Target, the bacterial FAD assembly factor SdhE: MPQPETSERRKRLLHRSRYRGCLEADILLGRFAAAHLPAFDDRLLDQFEALLEEPDVDILAWVTGRLPVPARHDNDVMHLLRRFRPAG

Starting nanobody (VHH), numbered sequentially along the chain: EVQLVESGGGLVQAGGSLGLSCSASGLTSDIILMGWYRQAPGKQREFVARILDTGSTGYADTVKGRFTISRDNAKNTVYLQMNSLKPEDTAVYYCSSIGSYGGGYWGQGTLVTVSS

A model of the two together, with the target as the first chain:
Amino acid sequence: MPQPETSERRKRLLHRSRYRGCLEADILLGRFAAAHLPAFDDRLLDQFEALLEEPDVDILAWVTGRLPVPARHDNDVMHLLRRFRPAG
Amino acid sequence: EVQLVESGGGLVQAGGSLGLSCSASGLTSDIILMGWYRQAPGKQREFVARILDTGSTGYADTVKGRFTISRDNAKNTVYLQMNSLKPEDTAVYYCSSIGSYGGGYWGQGTLVTVSS
């Protein structure tokens, strides 16, 4: 029986978020994904997957406001991510 | 902690309408997203609708045009207006929330039954 694509997709995205090879990005994106992925619809999953294709340095710069967010990522996932406060 | 309580479920004829509400209590100042999911017997829980603190909404394709989510931030309450109901909409409907520190919460659910 095939498993739901969304469940396997969430597992892959969580893994991609936790193991990027940059400590700051691993913490931010990994904790964000753990908290939010269970509640994402397909549209938010698409937005998040597209964001994860970007270099960590760019993602971090957009999230912190050091660089303007490009139009292709000016979306609900970026809003949620900029509001996210990993425990610390 | 956040506690979520759904209300408004019941029996309704196909083609009818029903409004659900979900009240949040506890540490509600952090809530950035609230939403609705549903689970029909023998099926996986599926996304229905969500609303961000900005008012941005999203809907499953199966409910677009028939369901409307709204939020009263002052009361920490989310509403789901369901119109043109179909027997396929029969499910337990669950309210959900996510806070800025990543805490996610679920209500106990409210049953909606749509008879033909």

All structures and outcomes here are model predictions, and none has been checked by experiment.

## Round 1: L33D

Predicted effect on affinity, L33D: detrimental. L33, in the binder's CDR1, has no steady contact with the target, yet with aspartate there the binder cannot be placed reliably. The contacts do not explain this, though a charge beside the interface may be costly to shield from water. The starting design remains the parent.

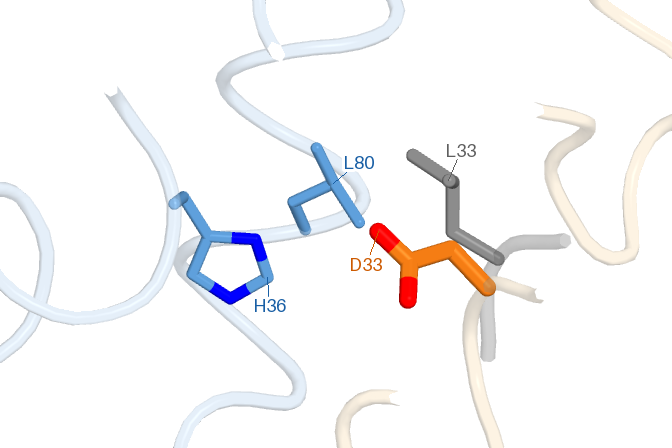
L33D near target H36 and L80, with the old side chain gray, the new one orange and target residues blue. Dashes in these pictures mark polar contacts in a single prediction; only those that persist from model to model count as bonds in the text.

## Round 2: D53H, G102I

After D53H and G102I, the binder is predicted to bind more loosely. In the parent, CDR2 residue D53 hydrogen-bonds to target H79 and forms a salt bridge with target R83, while CDR3 residue G102 grazes target A35 and F84. The variant has no dependable binding mode and is dropped. Losing the negative charge is a plausible cause, but the bulk of isoleucine could also contribute.

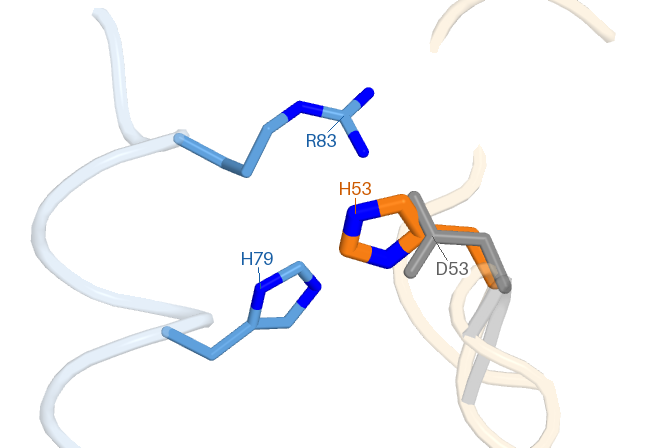
D53H beside target H79 and R83, with the variant laid onto the parent's pose.

## Round 3: D53Y

For D53Y, the computed binding call is weakened relative to the parent. Tyrosine replaces the small carboxylate that engages target H79 and R83 with a large neutral ring, and no convincing complex emerges. This single mutation suggests that the charge or compact size of D53 matters, and aspartate stays.

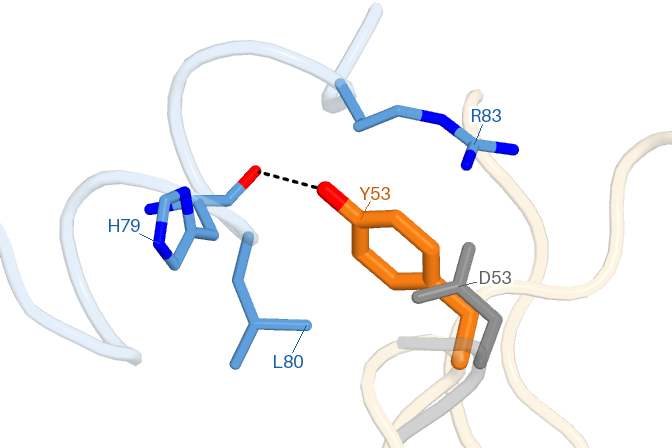
D53Y with target H79, L80 and R83.

## Round 4: D53L, G58E, G99N, G104D

The expected effect of D53L, G58E, G99N and G104D on affinity is detrimental. Leucine cannot make the polar bonds of binder D53 to target H79 and R83. Among the replaced glycines, G58 in CDR2 brushes target D41, while G99 and G104 in CDR3 have no lasting partner. The variant's placement is uncertain and it is discarded. This fits a need for D53, although any of the four mutations could share the blame.

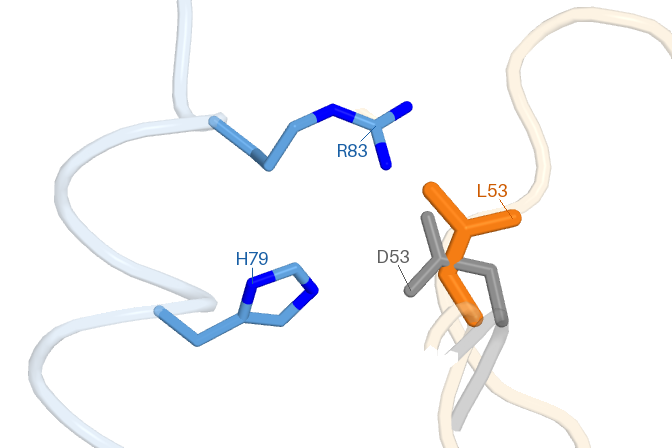
D53L near target H79 and R83, with the variant superimposed on the parent's pose.

## Round 5: L33V, R50F, S56N, G102W

With L33V, R50F, S56N and G102W, binding is predicted to loosen. The parent's CDR2 holds target D76 through a salt bridge from R50 and a hydrogen bond from S56, and R50 also rests against target L44. Phenylalanine cannot supply that salt bridge, which may matter more than the mutations at the scarcely engaged positions 33 and 102. With no reliable pose, the causes stay unresolved, and the parent is kept.

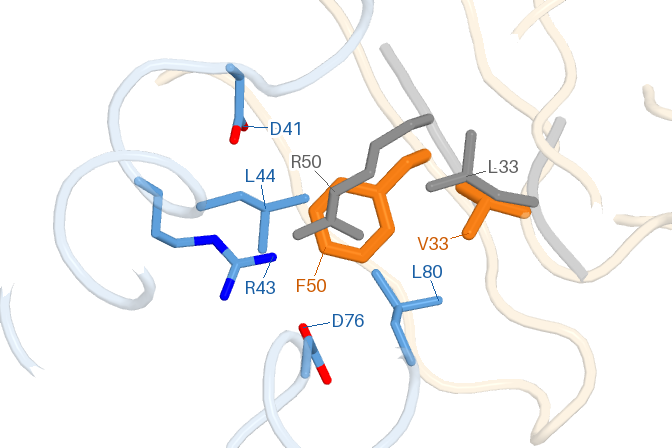
R50F and L33V with target D41, R43, L44, D76 and L80.

## Round 6: R50W, T57R

R50W with T57R is computed to weaken binding relative to the parent. Tryptophan removes a positive charge close to target R43, but also gives up the salt bridge to target D76. T57 in CDR2 has no steady contact to lose. The variant finds no clear placement and is set aside. Possibly the attraction of binder R50 outweighs its repulsion, though T57R is not tested separately.

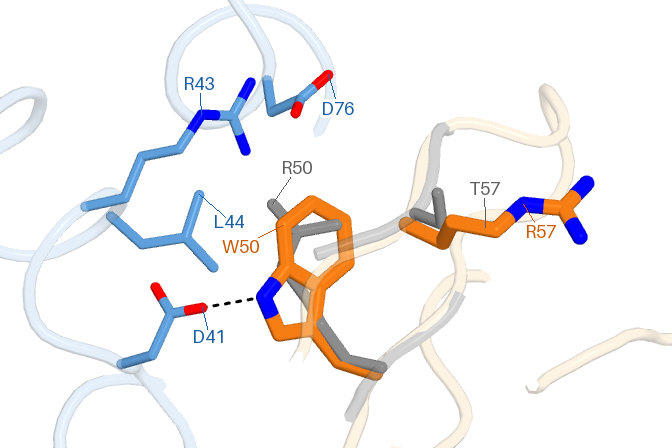
R50W and T57R with target D41, R43, L44 and D76.

## Round 7: I32V

Predicted effect on affinity, I32V: strongly beneficial. This CDR1 side chain lies against target L80 and R83 both before and after, and binder D53 gains close packing with target H79. Valine is one carbon smaller and may let the neighboring loops settle more snugly on the target helix, although the contacts only partly explain so large a gain. The I32V variant becomes the parent.

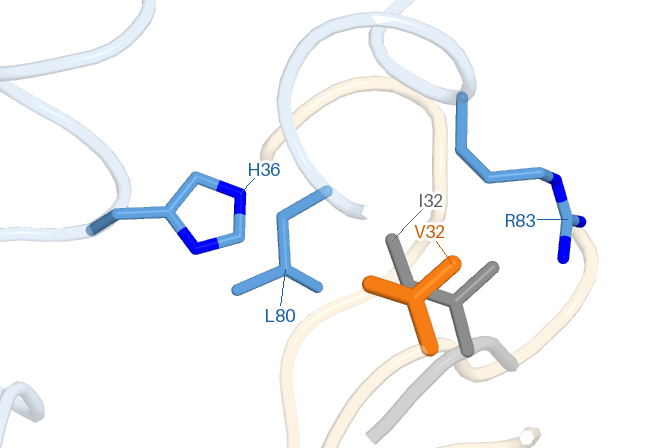
I32V with target H36, L80 and R83.

## Round 8: V32I, G58P, I98M, S100Q

After V32I, G58P, I98M and S100Q, the binder is expected to bind more loosely. The pose shifts, and CDR3 position 98 leaves target H36 for F40, L44 and L80. Binder P58 skims target D76, Q100 keeps the backbone hydrogen bond to target R85, and I32 has the same partners as valine.

Elsewhere, binder D30 loses a salt bridge to target R83, L52 leaves target L80, and framework Y37 moves its hydrogen bond from the target's A39 backbone to D41. These changes, or the return of isoleucine at 32, may outweigh methionine's new hydrophobic contacts. The parent stands.

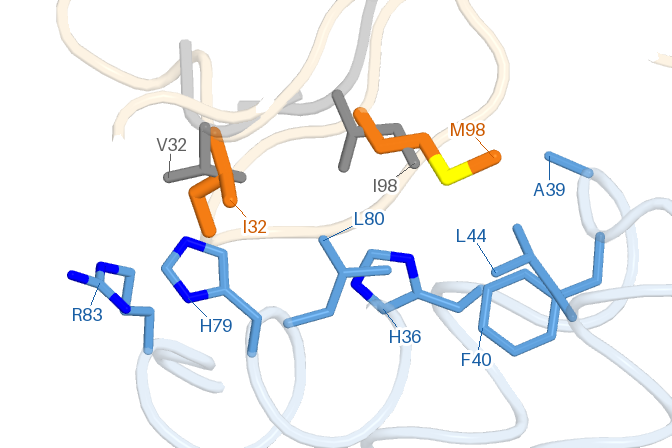
I98M and V32I near target H36, F40, L44, L80 and R83, with the old binder laid onto the new pose.

## Round 9: S56Y, G58Q, Y101E, G102T

For S56Y, G58Q, Y101E and G102T, the modelled binding call is greatly weakened. Y56 loses serine's hydrogen bond to target D76 and finds no replacement. In CDR3, E101 still lies along target R85, with target A87 replacing G88 as a neighbor, while Q58 and T102 make only glancing contacts.

The pose moves, breaking the bond from binder Y37 to target A39 and pulling binder F47 and R50 off target D41 and L44, respectively. Tyrosine may be too large for position 56, but its share is not isolated. Nothing is carried forward.

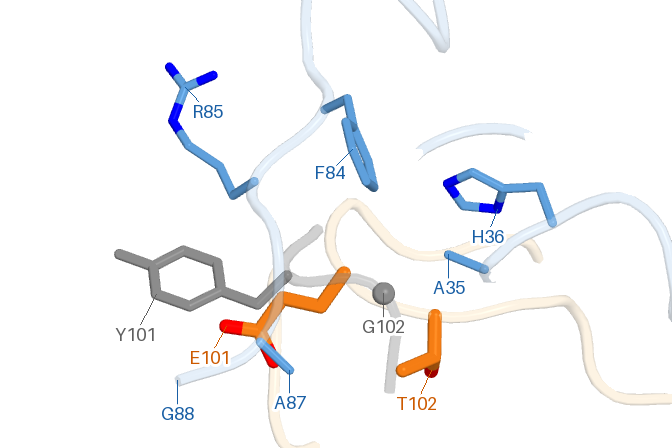
Y101E and G102T with target A35, H36, F84, R85, A87 and G88.

## Round 10: G104S

Effect on affinity, G104S: essentially none expected. Neither glycine nor serine at this CDR3 position holds a contact with the target, so the added hydroxyl appears to have nothing to engage. The parent keeps G104.

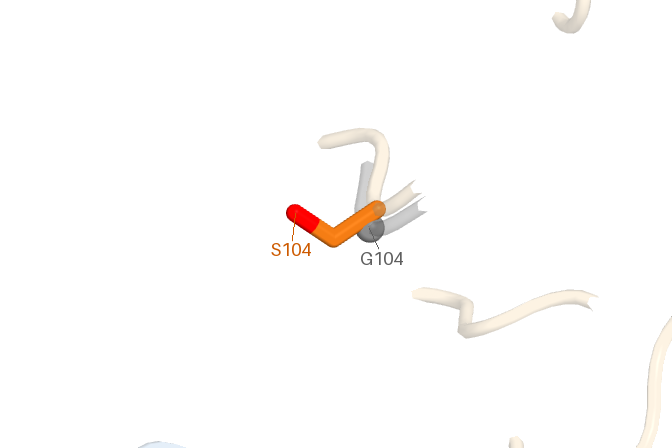
G104S, with no target residue close enough to be drawn.

## Round 11: S100N, Y101M

After S100N and Y101M, the binder is predicted to bind tighter. N100 preserves the hydrogen bond to target R85, which joins the two backbones and so does not require serine. M101 stays against target R85 but lacks tyrosine's contact with target G88. No new contact accounts for the gain, and neither mutation can be credited alone. Both enter the parent.

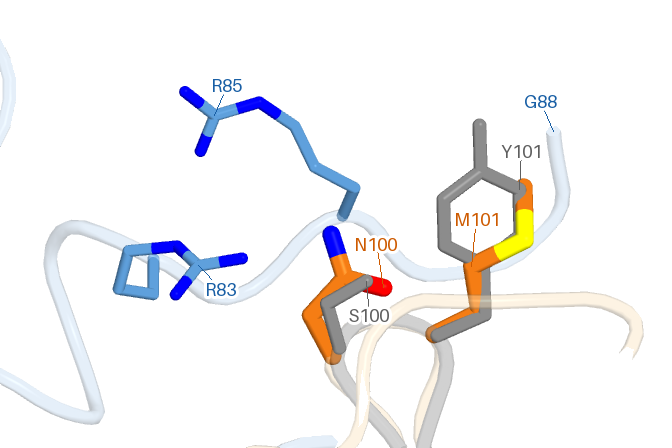
Y101M and S100N with target R83, R85 and G88.

## Round 12: G104S

For G104S on this new background, the computed binding call is about unchanged relative to the parent. Serine now brushes target A35, where glycine has no steady contact, but so light a touch seems to add little. The mutation is not kept.

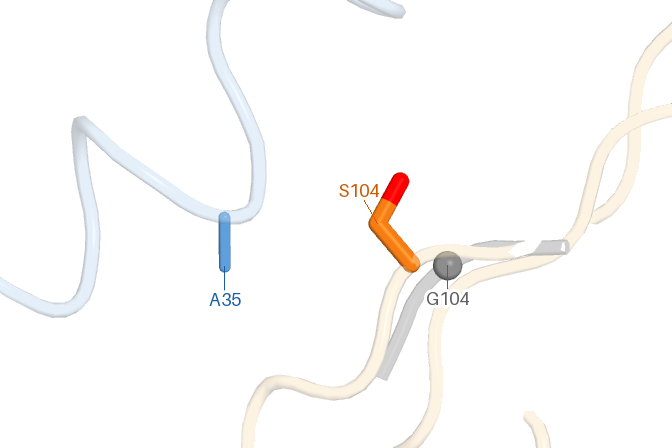
G104S beside target A35.

## Round 13: N100R, M101Y

The predicted effect of N100R and M101Y on affinity is strongly detrimental. R100 keeps the backbone bond to target R85 but brings a positive charge close to target R83 and R85, and binder D30 loses its salt bridge with R83. Y101 rests on target R85 as methionine does. Repulsion is the likelier cause, since earlier parents accommodate tyrosine at 101. The parent is retained.

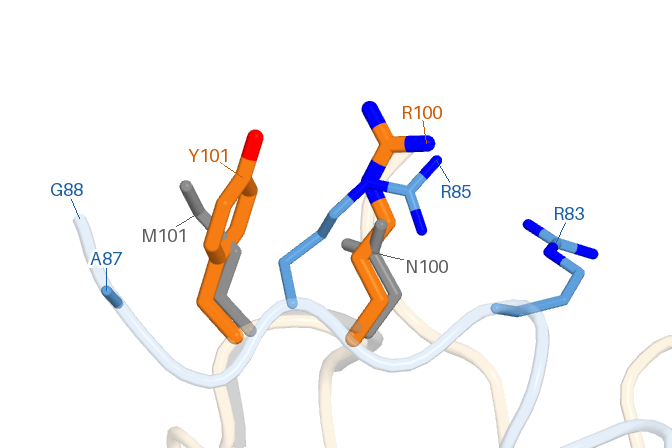
N100R and M101Y with target R83, R85, A87 and G88.

## Round 14: L33F, S56N, G58R, Y59T

After L33F, S56N, G58R and Y59T, the modelled binding is looser. Binder L33 lightly meets target A39 and L44, whereas F33 presses its nonpolar ring against target D76. N56 loses the hydrogen bond to that aspartate, R58 approaches the like-charged target R43, and T59 gives up a faint CDR2 contact with target D41.

In the shifted pose, binder Y37 bonds to target D41 instead of A39, F47 moves to target R43, and the D30 salt bridge breaks. Poorer polar pairing around target D76 and R83 may explain the decline. The variant is dropped.

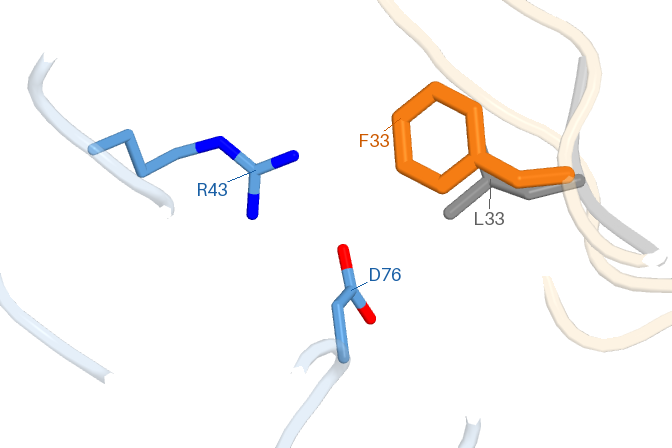
L33F near target R43 and D76, with the old binder laid onto the new pose.

## Round 15: G58K, Y59R

G58K with Y59R leaves predicted binding about level with the parent. K58 lies against target R43, and R59 has no steady partner. The pose shifts: binder Y37 trades target A39 for D41, and binder L33 gains target D76. Meanwhile, target D41 loses its packing with binder F47 and a salt bridge with binder R50. Gains and losses may roughly cancel, and the parent stays.

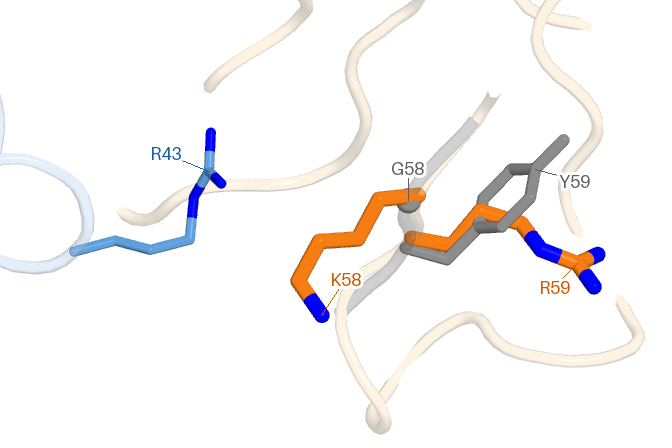
G58K and Y59R near target R43, with the old binder superimposed on the new pose.

## Round 16: V32T, I98V, G99D, M101Y

Expected effect on affinity of V32T, I98V, G99D and M101Y: beneficial. T32 keeps target R83 but releases L80, and V98 contacts target A35 and H36 in place of H36 and A39. D99 has no lasting partner, and Y101 takes methionine's place against target R85.

Binder L33 now nestles against target A39 and F40. The smaller valine at 98 may make room for this hydrophobic contact, but no mutation is isolated. All four pass into the parent.

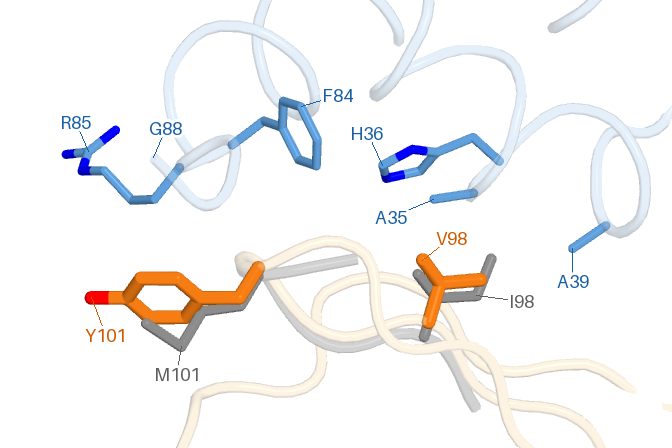
M101Y and I98V with target A35, H36, A39, F84, R85 and G88.

## Round 17: L33T, R50K, T54A, Y101K

After L33T, R50K, T54A and Y101K, the binder is predicted to bind far more loosely. In the parent, L33 covers target A39 and F40, R50 bridges target D41 and D76, T54 in CDR2 leans on target H79, and Y101 lies along target R85.

The variant cannot be placed with confidence, so any explanation is tentative. T33 and A54 offer less packing surface, K50 may not span both aspartates as arginine does, and K101 would put a positive charge beside target R85. None is kept.

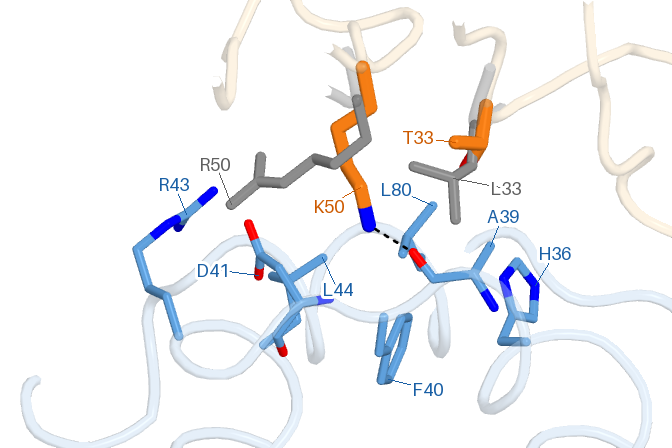
R50K and L33T with target A39, F40, D41, R43 and L44.

## Round 18: L52S

For L52S, the computed binding call is greatly weakened relative to the parent. This CDR2 leucine sits against target D76 and L80, whereas serine holds neither. Binder D53 also loses its packing with target H79. Leucine probably both covers a nonpolar patch and supports its neighbor, roles that a small polar side chain cannot fill. L52 stays.

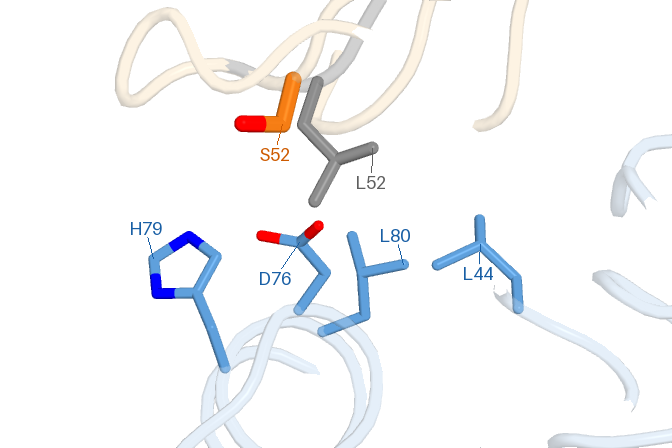
L52S with target L44, D76, H79 and L80.

## The resulting design

The best design overall comes from round 16 and is predicted to bind far better than the start. It carries I32T, I98V, G99D and S100N, with position 101 back at tyrosine.

Final sequence: EVQLVESGGGLVQAGGSLGLSCSASGLTSDITLMGWYRQAPGKQREFVARILDTGSTGYADTVKGRFTISRDNAKNTVYLQMNSLKPEDTAVYYCSSVDNYGGGYWGQGTLVTVSS

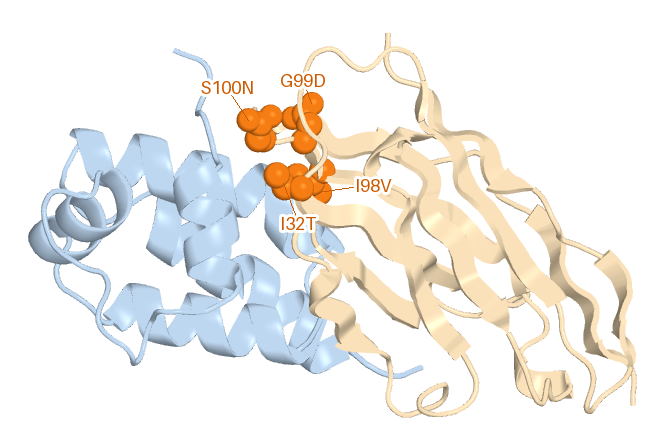
The whole final complex, with the target pale blue, the binder pale orange and side chains that differ from the start as orange spheres.

## What SdhE wants from a binder

The predictions favor a CDR2 that matches the target's charges and covers the nonpolar surface between them. Binder R50 pairs with target D41 and D76, S56 offers a small hydroxyl to D76, and D53 engages target H79 and R83, with T54 alongside. Hydrophobic L52 covers target L80. Single mutations support L52 and D53 directly, while the case for R50, T54 and S56 rests on contacts and combined mutations.

In CDR1, the models favor acidic D30 near target R83, a compact valine or threonine at 32, and leucine at 33 against target A39 and F40. Framework Y37 and F47 extend the interface over target A39 and D41. In CDR3, the preferred combination sets a small hydrophobic V98 by target A35 and H36, and holds target R85 with the backbone of N100 and a tyrosine or methionine at 101.

The predictions argue against aspartate at binder position 33, a small polar residue at 52 and loss of the acid at 53. Less directly, they disfavor replacing R50, enlarging S56 and placing positive charge at 100 or 101, next to the target's R83 and R85.